Designing a minibinder for a Streptomyces protein

The target is a mycothiol-dependent maleylpyruvate isomerase metal-binding domain-containing protein from Streptomyces.

Target sequence: MSGVSAVVKSHGLVVPPALKDEVEAAVQAVGSSWWGERLWRGPSGEQVSGQEVADHLAKTIARLERAGWRRKWLDDVEPGEPSPVDELSESSSVRAVLRAAVWALKEFAGSGGDRRLTLLSALADGVDDDTWMVSSRLMDLVLATRLGVPRANVTSWSERQGHTFDEVRDLAAVTAEVARRTGPKAGDR

Starting binder sequence: SEKTIEQVLERLAEKAKDFEGPALRTALHFLVIAERGKRKGLTLEEVAEKMVEVLERFNREARQ

Computed backbone of the complex, before any changes:
Amino acid sequence: MSGVSAVVKSHGLVVPPALKDEVEAAVQAVGSSWWGERLWRGPSGEQVSGQEVADHLAKTIARLERAGWRRKWLDDVEPGEPSPVDELSESSSVRAVLRAAVWALKEFAGSGGDRRLTLLSALADGVDDDTWMVSSRLMDLVLATRLGVPRANVTSWSERQGHTFDEVRDLAAVTAEVARRTGPKAGDR
Amino acid sequence: SEKTIEQVLERLAEKAKDFEGPALRTALHFLVIAERGKRKGLTLEEVAEKMVEVLERFNREARQ
Repeated sequence: MSGVSAVVKSHGLVVPPALKDEVEAAVQAVGSSWWGERLWRGPSGEQVSGQEVADHLAKTIARLERAGWRRKWLDDVEPGEPSPVDELSESSSVRAVLRAAVWALKEFAGSGGDRRLTLLSALADGVDDDTWMVSSRLMDLVLATRLGVPRANVTSWSERQGHTFDEVRDLAAVTAEVARRTGPKAGDR
Repeated sequence: SEKTIEQVLERLAEKAKDFEGPALRTALHFLVIAERGKRKGLTLEEVAEKMVEVLERFNREARQ
């Protein structure tokens, strides 16, 4: 039973011993997920390995440590107010997509100088869509397990008042370990 | 020459008239493209081109 007690080694991500039970609960949640095998497939249909997710999360946290973390995607959003993407679904209208474009372009053109990263920006950097979207989906599942709810959104959660970067880093560490234990192996595609 | 934000929005709206792609995925890409472009010092034109490319690609994929 060595794996349950061992500190997980990943490029800078260490699961705190106090969170070992959270890892075990999340592993069970992956096994019972309605996604099934599709949990590990990105929007292209390509499979992402557990190790690819784990490596990407470690790099994501390293980016946040180097650049600094900020909670909000858009600085003029009221605390606790959901971003426009929190209200979107895959079936939303084109009007909602254009509203997201307005928000994105306002951020692009708006107040400069803050080089800190939101969780989403760090997560989506330097990697293909399949890898970061599968990573985000797995983080959502781990968070939902932590909160005892059927669905969660890690991006929204990270932007709310009261959450800290240590909590974000710890969530990423748990998710990386879950990915290594439950995800497909490289080459099994 | 560089375009204004209004010109970019007009271009996106024109390209989106018949959009049938996944709204959430498209919106997330817009946010990422804009933030990444700002961090890398891209021009508005370069950001606009990336946003249009994503909109068109996702629309084509949805129509298959």

Every structure and binding outcome described here is computed rather than measured.

Q: The starting binder is the first working design, the one a mutant is built on and compared with. In its second helix, Ala34 rests on target Ala104 and Arg39 on target Leu117. What do Ala34Pro and Arg39Phe do together?

A: They are predicted to impair binding severely, and no reliable binding pose emerges. Proline disrupts helical hydrogen bonding, making it a likely culprit, but the two changes cannot be separated.

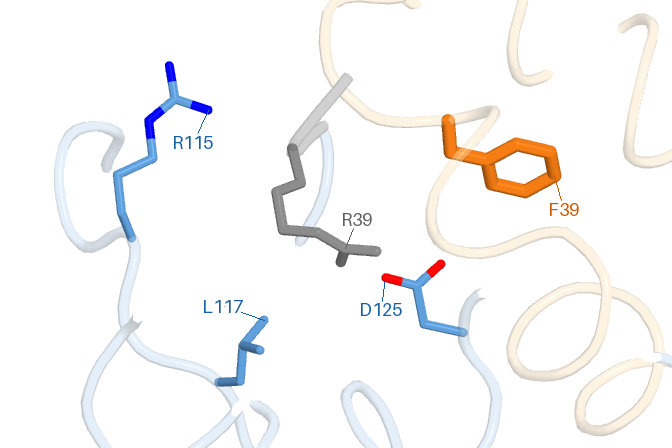
Arg39Phe, overlaid on the earlier pose near target Arg115, Leu117 and Asp125, with the old side chain gray, the new one orange and target residues blue. These views use one predicted model apiece and draw its polar contacts as dashes; the text counts only contacts that most of the models share.

Q: Leu9, in the binder's first helix, lies against target Ala101, Val102 and Leu105. How does Leu9Ile fare?

A: Predicted binding is about the same, and Leu9 stays. Ile9 keeps only the Val102 contact, while binder Ala13 settles against target Leu98. This greasy patch seems to tolerate a different shape of hydrocarbon.

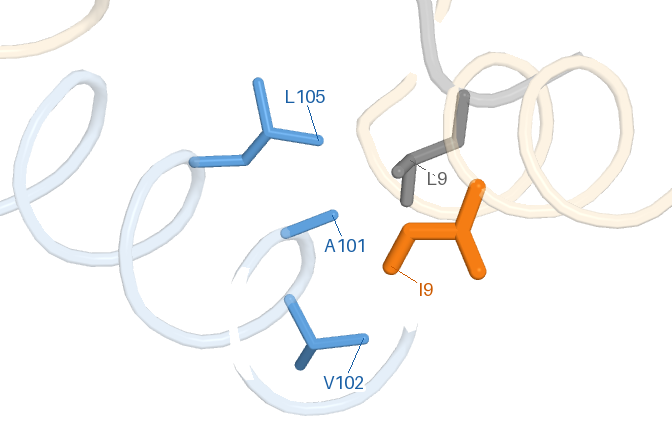
Leu9Ile with target Ala101, Val102 and Leu105.

Q: Binder Leu28, in the second helix, touches target Val85 and Leu120, while Arg57, in the third, forms a salt bridge with target Asp129. What follows from Leu28Lys with Arg57Lys?

A: This mutant is a better predicted binder and becomes the working design. Lys28 lies along target Leu120 and Trp132, Lys57 has no stable contact, and binder Arg25 now pairs with Asp129. Lysine's long carbon stem may stand in for leucine, though neither change can be credited alone.

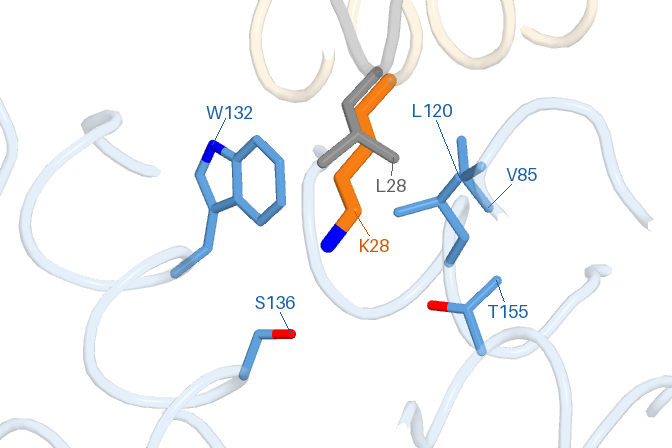
Leu28Lys with target Val85, Leu120, Trp132, Ser136 and Thr155.

Q: Leu44, in the binder's third helix, sits against target Phe108. What is the effect of Leu44Val?

A: It is expected to reduce affinity sharply, and the complex cannot be modelled with confidence. Valine is shorter and less suited to helices, so it may fail to reach the ring or may unsettle the binder's fold.

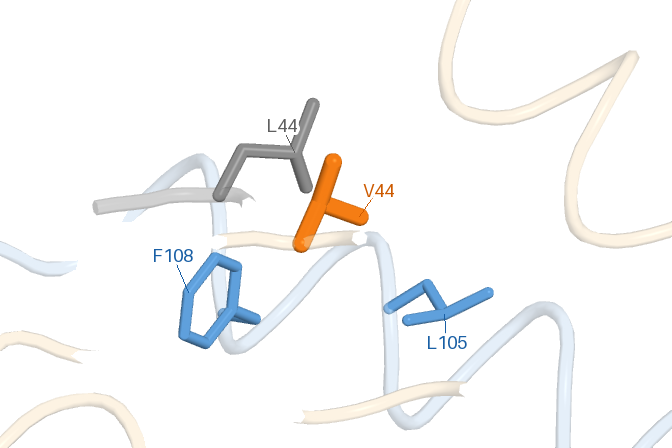
Leu44Val beside target Leu105 and Phe108.

Q: Binder Ala13, in the first helix, grazes target Leu98, and Thr43, in a loop, grazes target Phe108. How do Ala13Lys and Thr43Ala compare?

A: The mutant is far inferior by the score. Lys13 rests on Leu98 and Ala43 still skims Phe108. Binder Lys57 gains a salt bridge to target Asp129, while binder Thr26 leaves target Val97. These shifts hardly explain the drop. Thr43 may help cap the start of the third helix, which alanine cannot do.

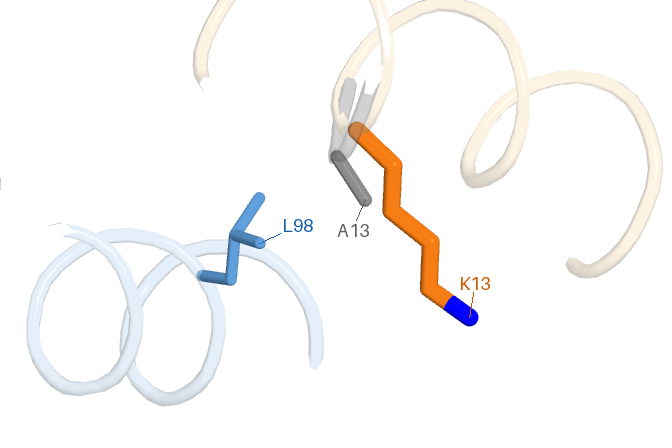
Ala13Lys next to target Leu98.

Q: Binder Arg39 leans on target Leu117. What happens with Arg39Gln alone?

A: The mutant is a much poorer predicted binder. Gln39 hydrogen-bonds to the backbone of target Arg115 instead, and binder Lys38 loses a salt bridge with target Glu107. Arginine's length and positive charge probably suit this spot near target Asp125.

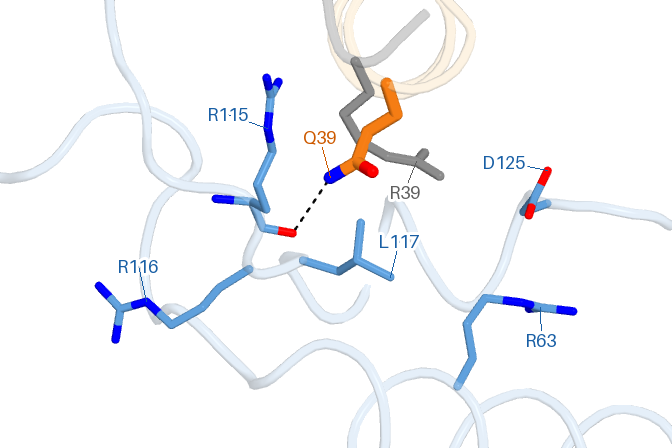
Arg39Gln among target Arg63, Arg115, Arg116, Leu117 and Asp125.

Q: Binder Leu42, in a loop, brushes target Phe108, against which Leu44 sits. What comes of Leu42Lys with Leu44Trp?

A: The pair is predicted to impair binding greatly, leaving no dependable pose. Tryptophan may crowd Phe108, or lysine may spoil the nonpolar surroundings of its ring.

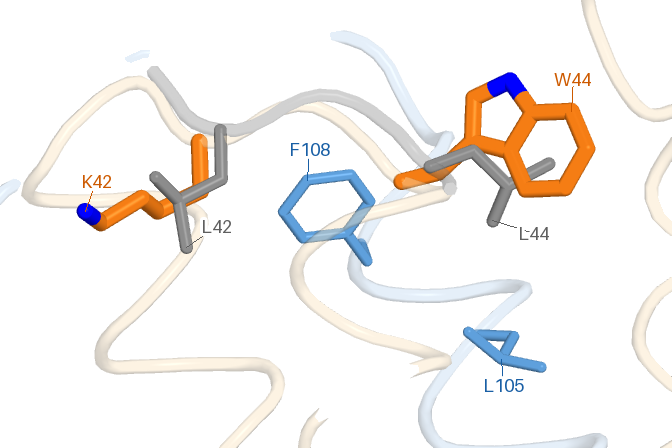
Leu44Trp and Leu42Lys near target Leu105 and Phe108.

Q: Ile5, in the binder's first helix, contacts target Leu105, and Leu44 contacts target Phe108. What about Ile5Val with Leu44Tyr?

A: This mutant is far inferior by the score, with an uncertain placement on the target. Smaller and larger replacements at 44 have both fared badly, suggesting a close fit for leucine, although only valine was tested alone.

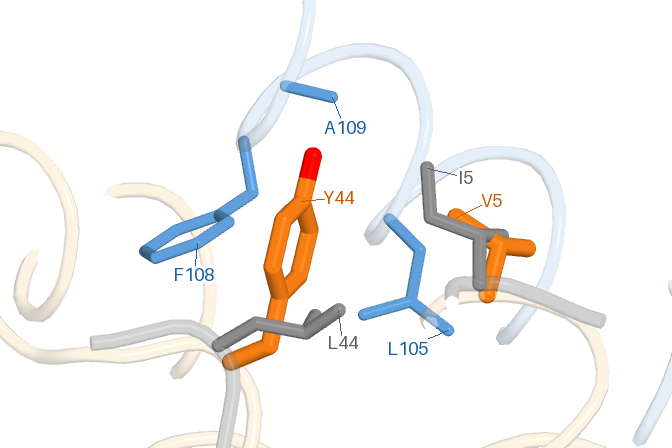
Leu44Tyr and Ile5Val near target Leu105, Phe108 and Ala109.

Q: In the binder's first helix, Leu12 lightly touches target Leu98 and Ala101, and Ala13 lightly touches Leu98. How does Leu12Ala with Ala13Val turn out?

A: A large reduction in affinity is expected, and no convincing pose is found. Such light contacts explain little. Leu12 may support the binder's core, or valine may weaken the helix.

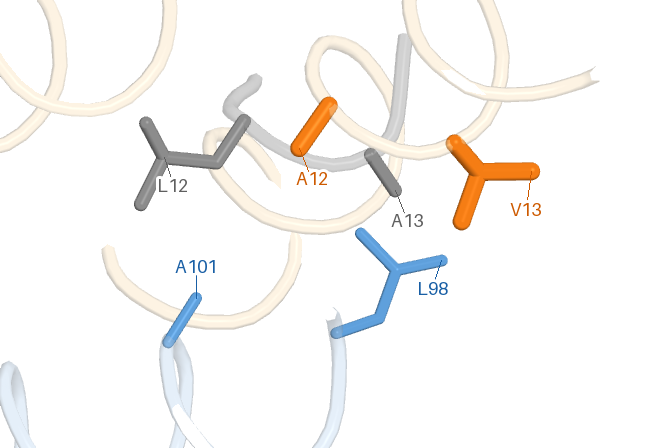
Leu12Ala and Ala13Val beside target Leu98 and Ala101.

Q: Met51, in the binder's third helix, spans target Ala101 and Leu105. What does Met51Leu do?

A: It is predicted to impair binding heavily. Leu51 keeps Leu105 but misses Ala101. Farther away, binder Arg25 parts from target Pro43 and Asp129, and binder Lys28 from target Leu120. Methionine's longer, flexible chain probably seats the binder in a way that branched leucine cannot.

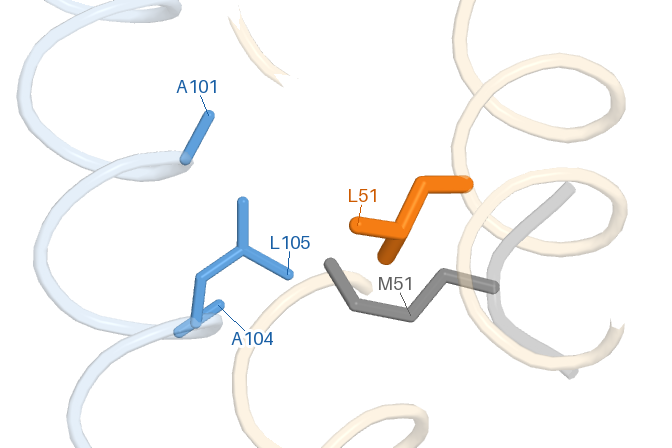
Met51Leu with target Ala101, Ala104 and Leu105.

Q: Arg25, in the binder's second helix, touches target Pro43 and Met133 and forms a salt bridge with target Asp129. What is the result of Arg25Glu?

A: The change is expected to enhance affinity and joins the working design. Glu25 lies against target Trp35 and Met133 and pairs with target Arg137. Binder Lys28 leaves Leu120 and gains a salt bridge to target Asp140, while binder Arg36 and Lys38 lose theirs to Asp125 and Glu107. The likely gain is a better match of charges, with an acid facing Arg137 and a base facing Asp140.

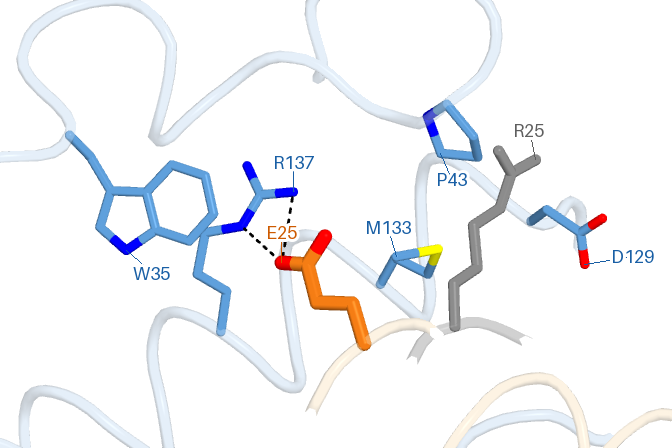
Arg25Glu among target Trp35, Pro43, Asp129, Met133 and Arg137.

Q: Leu31, midway along the binder's second helix, nestles against target Trp103, Ala104 and Leu120. How does Leu31Phe compare?

A: It is predicted to improve binding and is carried forward. Phe31 keeps those contacts and also reaches target Trp73 and Ala100. The broad ring appears to fill this tryptophan-lined hydrophobic pocket more completely.

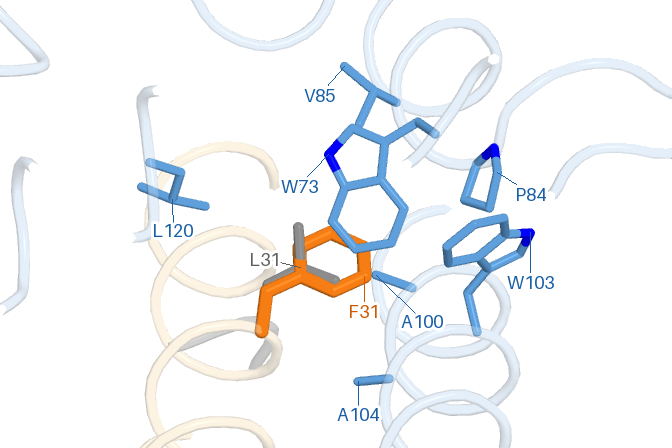
Leu31Phe with target Trp73, Pro84, Val85, Ala100, Trp103, Ala104 and Leu120.

Q: Next door, binder Val32 contacts target Leu120, Ala124 and Trp132. What follows from Val32Asn?

A: The mutant is a far poorer predicted binder. Asn32 retains only Ala124, and binder Arg36 loses its links to target Val127 and Asp129. A polar amide probably gives up water here without finding partners among these nonpolar side chains.

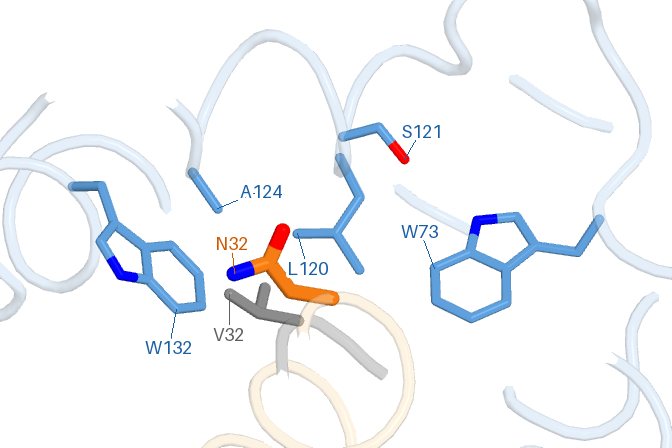
Val32Asn with target Trp73, Leu120, Ser121, Ala124 and Trp132.

Q: Binder Leu9 still touches target Ala101, Val102 and Leu105. What does Leu9Ile do in the current working design?

A: The two are about level by the score, so leucine stays. This time Ile9 preserves all of those contacts. Hydrophobic bulk seems to matter more here than where the side chain branches.

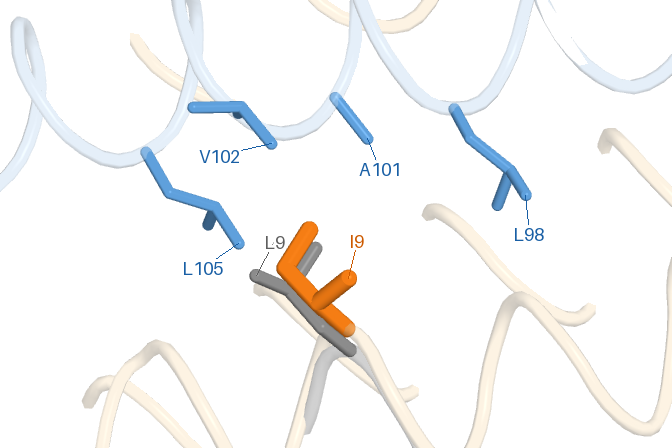
Leu9Ile with target Leu98, Ala101, Val102 and Leu105.

Q: In the binder's second helix, His29 rests on target Asp129, Trp132 and Met133. Lys38 lies on target Phe108 and hydrogen-bonds to the backbone of Glu107 and Gly110. How do His29Met and Lys38Val fare?

A: They are expected to reduce affinity greatly. Met29 keeps the same neighbors, and Val38 touches Leu105 and Phe108 but cannot make lysine's hydrogen bonds. The binder shifts, with its Ile5 and Val8 slipping off target Leu105. Losing the lysine anchor is a plausible cause, though Met29 may contribute.

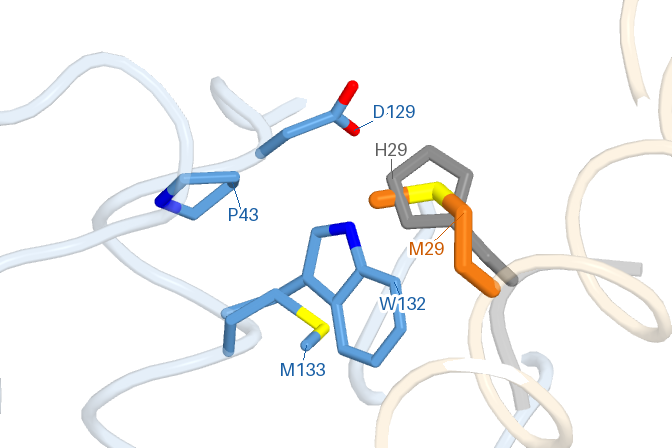
His29Met near target Pro43, Asp129, Trp132 and Met133.

Q: Arg36, in the binder's second helix, hydrogen-bonds to the backbone of target Ala124 and Val127 and pairs with Asp129. Phe58, in the third helix, covers target Pro43 and Met133. What happens with Arg36Tyr and Phe58Tyr?

A: The mutant is inferior by the score. Tyr36 makes no lasting contact, and Tyr58 keeps only Pro43. Tyrosine probably cannot replace a charged group that serves both backbone oxygens and an acid.

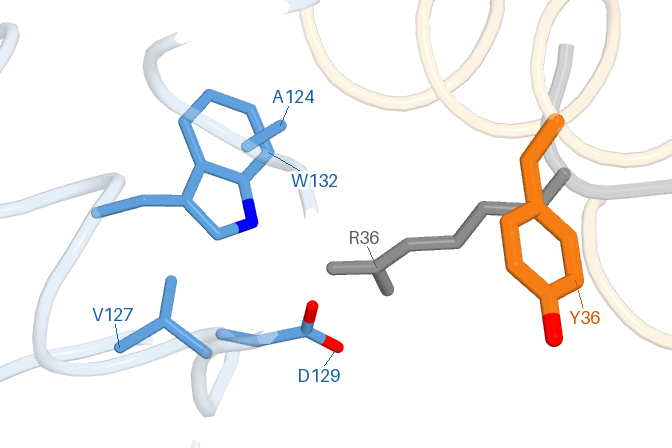
Arg36Tyr with target Ala124, Val127, Asp129 and Trp132.

Q: With the same contacts at stake for binder Arg36 and Phe58, what comes of Arg36Tyr with Phe58Met?

A: This pair is predicted to impair binding severely. Tyr36 again finds no steady partner, Met58 keeps only Met133, and binder Lys57 loses its hydrogen bond to the backbone of target Pro43. The two Tyr36 mutants differ only at 58, so the steeper drop suggests that a ring is preferable there.

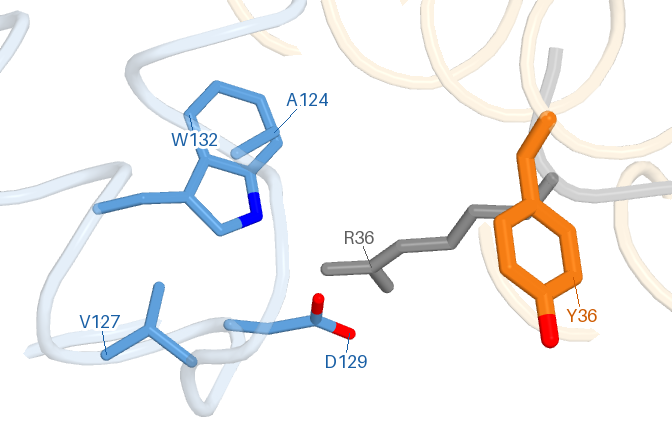
Arg36Tyr beside target Ala124, Val127, Asp129 and Trp132.

Q: Phe19, in the loop between the binder's first and second helices, touches target Val97. What does Phe19Leu do?

A: The mutant is a much poorer predicted binder. Leu19 still meets Val97, but binder Thr26 loses that contact, and binder Ile5 and Leu9 leave target Leu105. The ring may brace the binder so that both helices sit properly.

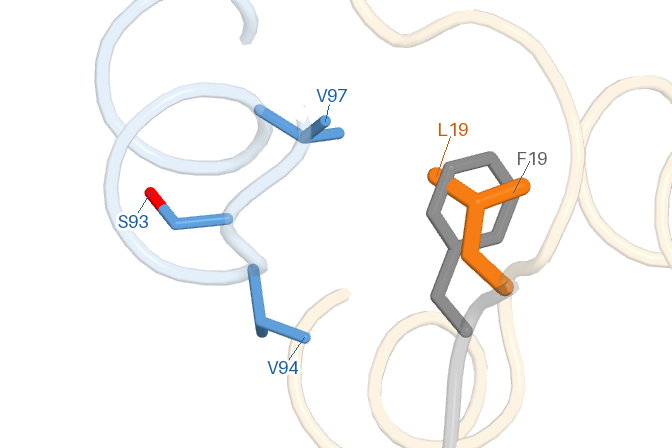
Phe19Leu near target Ser93, Val94 and Val97.

The best design overall carries Arg25Glu, Leu28Lys, Leu31Phe and Arg57Lys. It is a far better predicted binder than the start, and its interface is modelled with confidence.

Final binder sequence: SEKTIEQVLERLAEKAKDFEGPALETAKHFFVIAERGKRKGLTLEEVAEKMVEVLEKFNREARQ

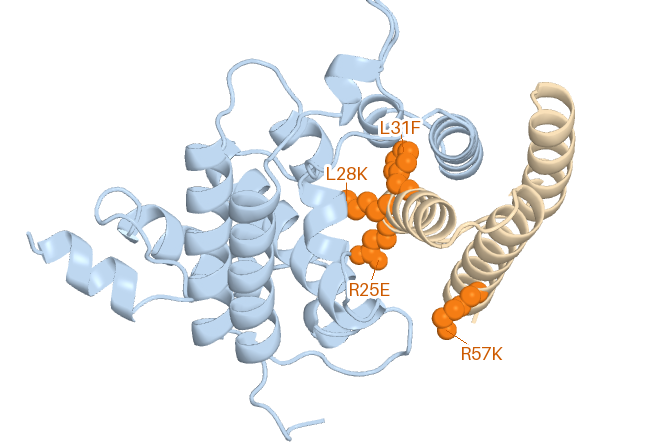
The final complex, with the target pale blue, the binder pale orange and side chains that differ from the start as orange spheres.

The predictions favor broad nonpolar coverage of the target helix running from Val97 to Phe108. On the binder, this means phenylalanine at 19, leucine or isoleucine at 9, methionine at 51 and leucine at 44. They also favor an aromatic ring at 31 for the pocket by target Trp73 and Trp103, a nonpolar residue at 32 against Leu120 and Trp132, and probably a ring at 58 over Pro43 and Met133.

Around that core, the models favor matched charges: binder Glu25 with target Arg137, Lys28 with Asp140, Arg36 with Asp129, and Arg39 with Asp125, plus Lys38 reaching the backbone at Glu107 and Gly110. They argue against a polar residue at 32, shorter side chains at 19, 44 or 51, and glutamine at 39. Less certainly, because these changes came in pairs, they discourage proline within the second helix, bulky rings at 44, and removing the positive charge at 36 or 38.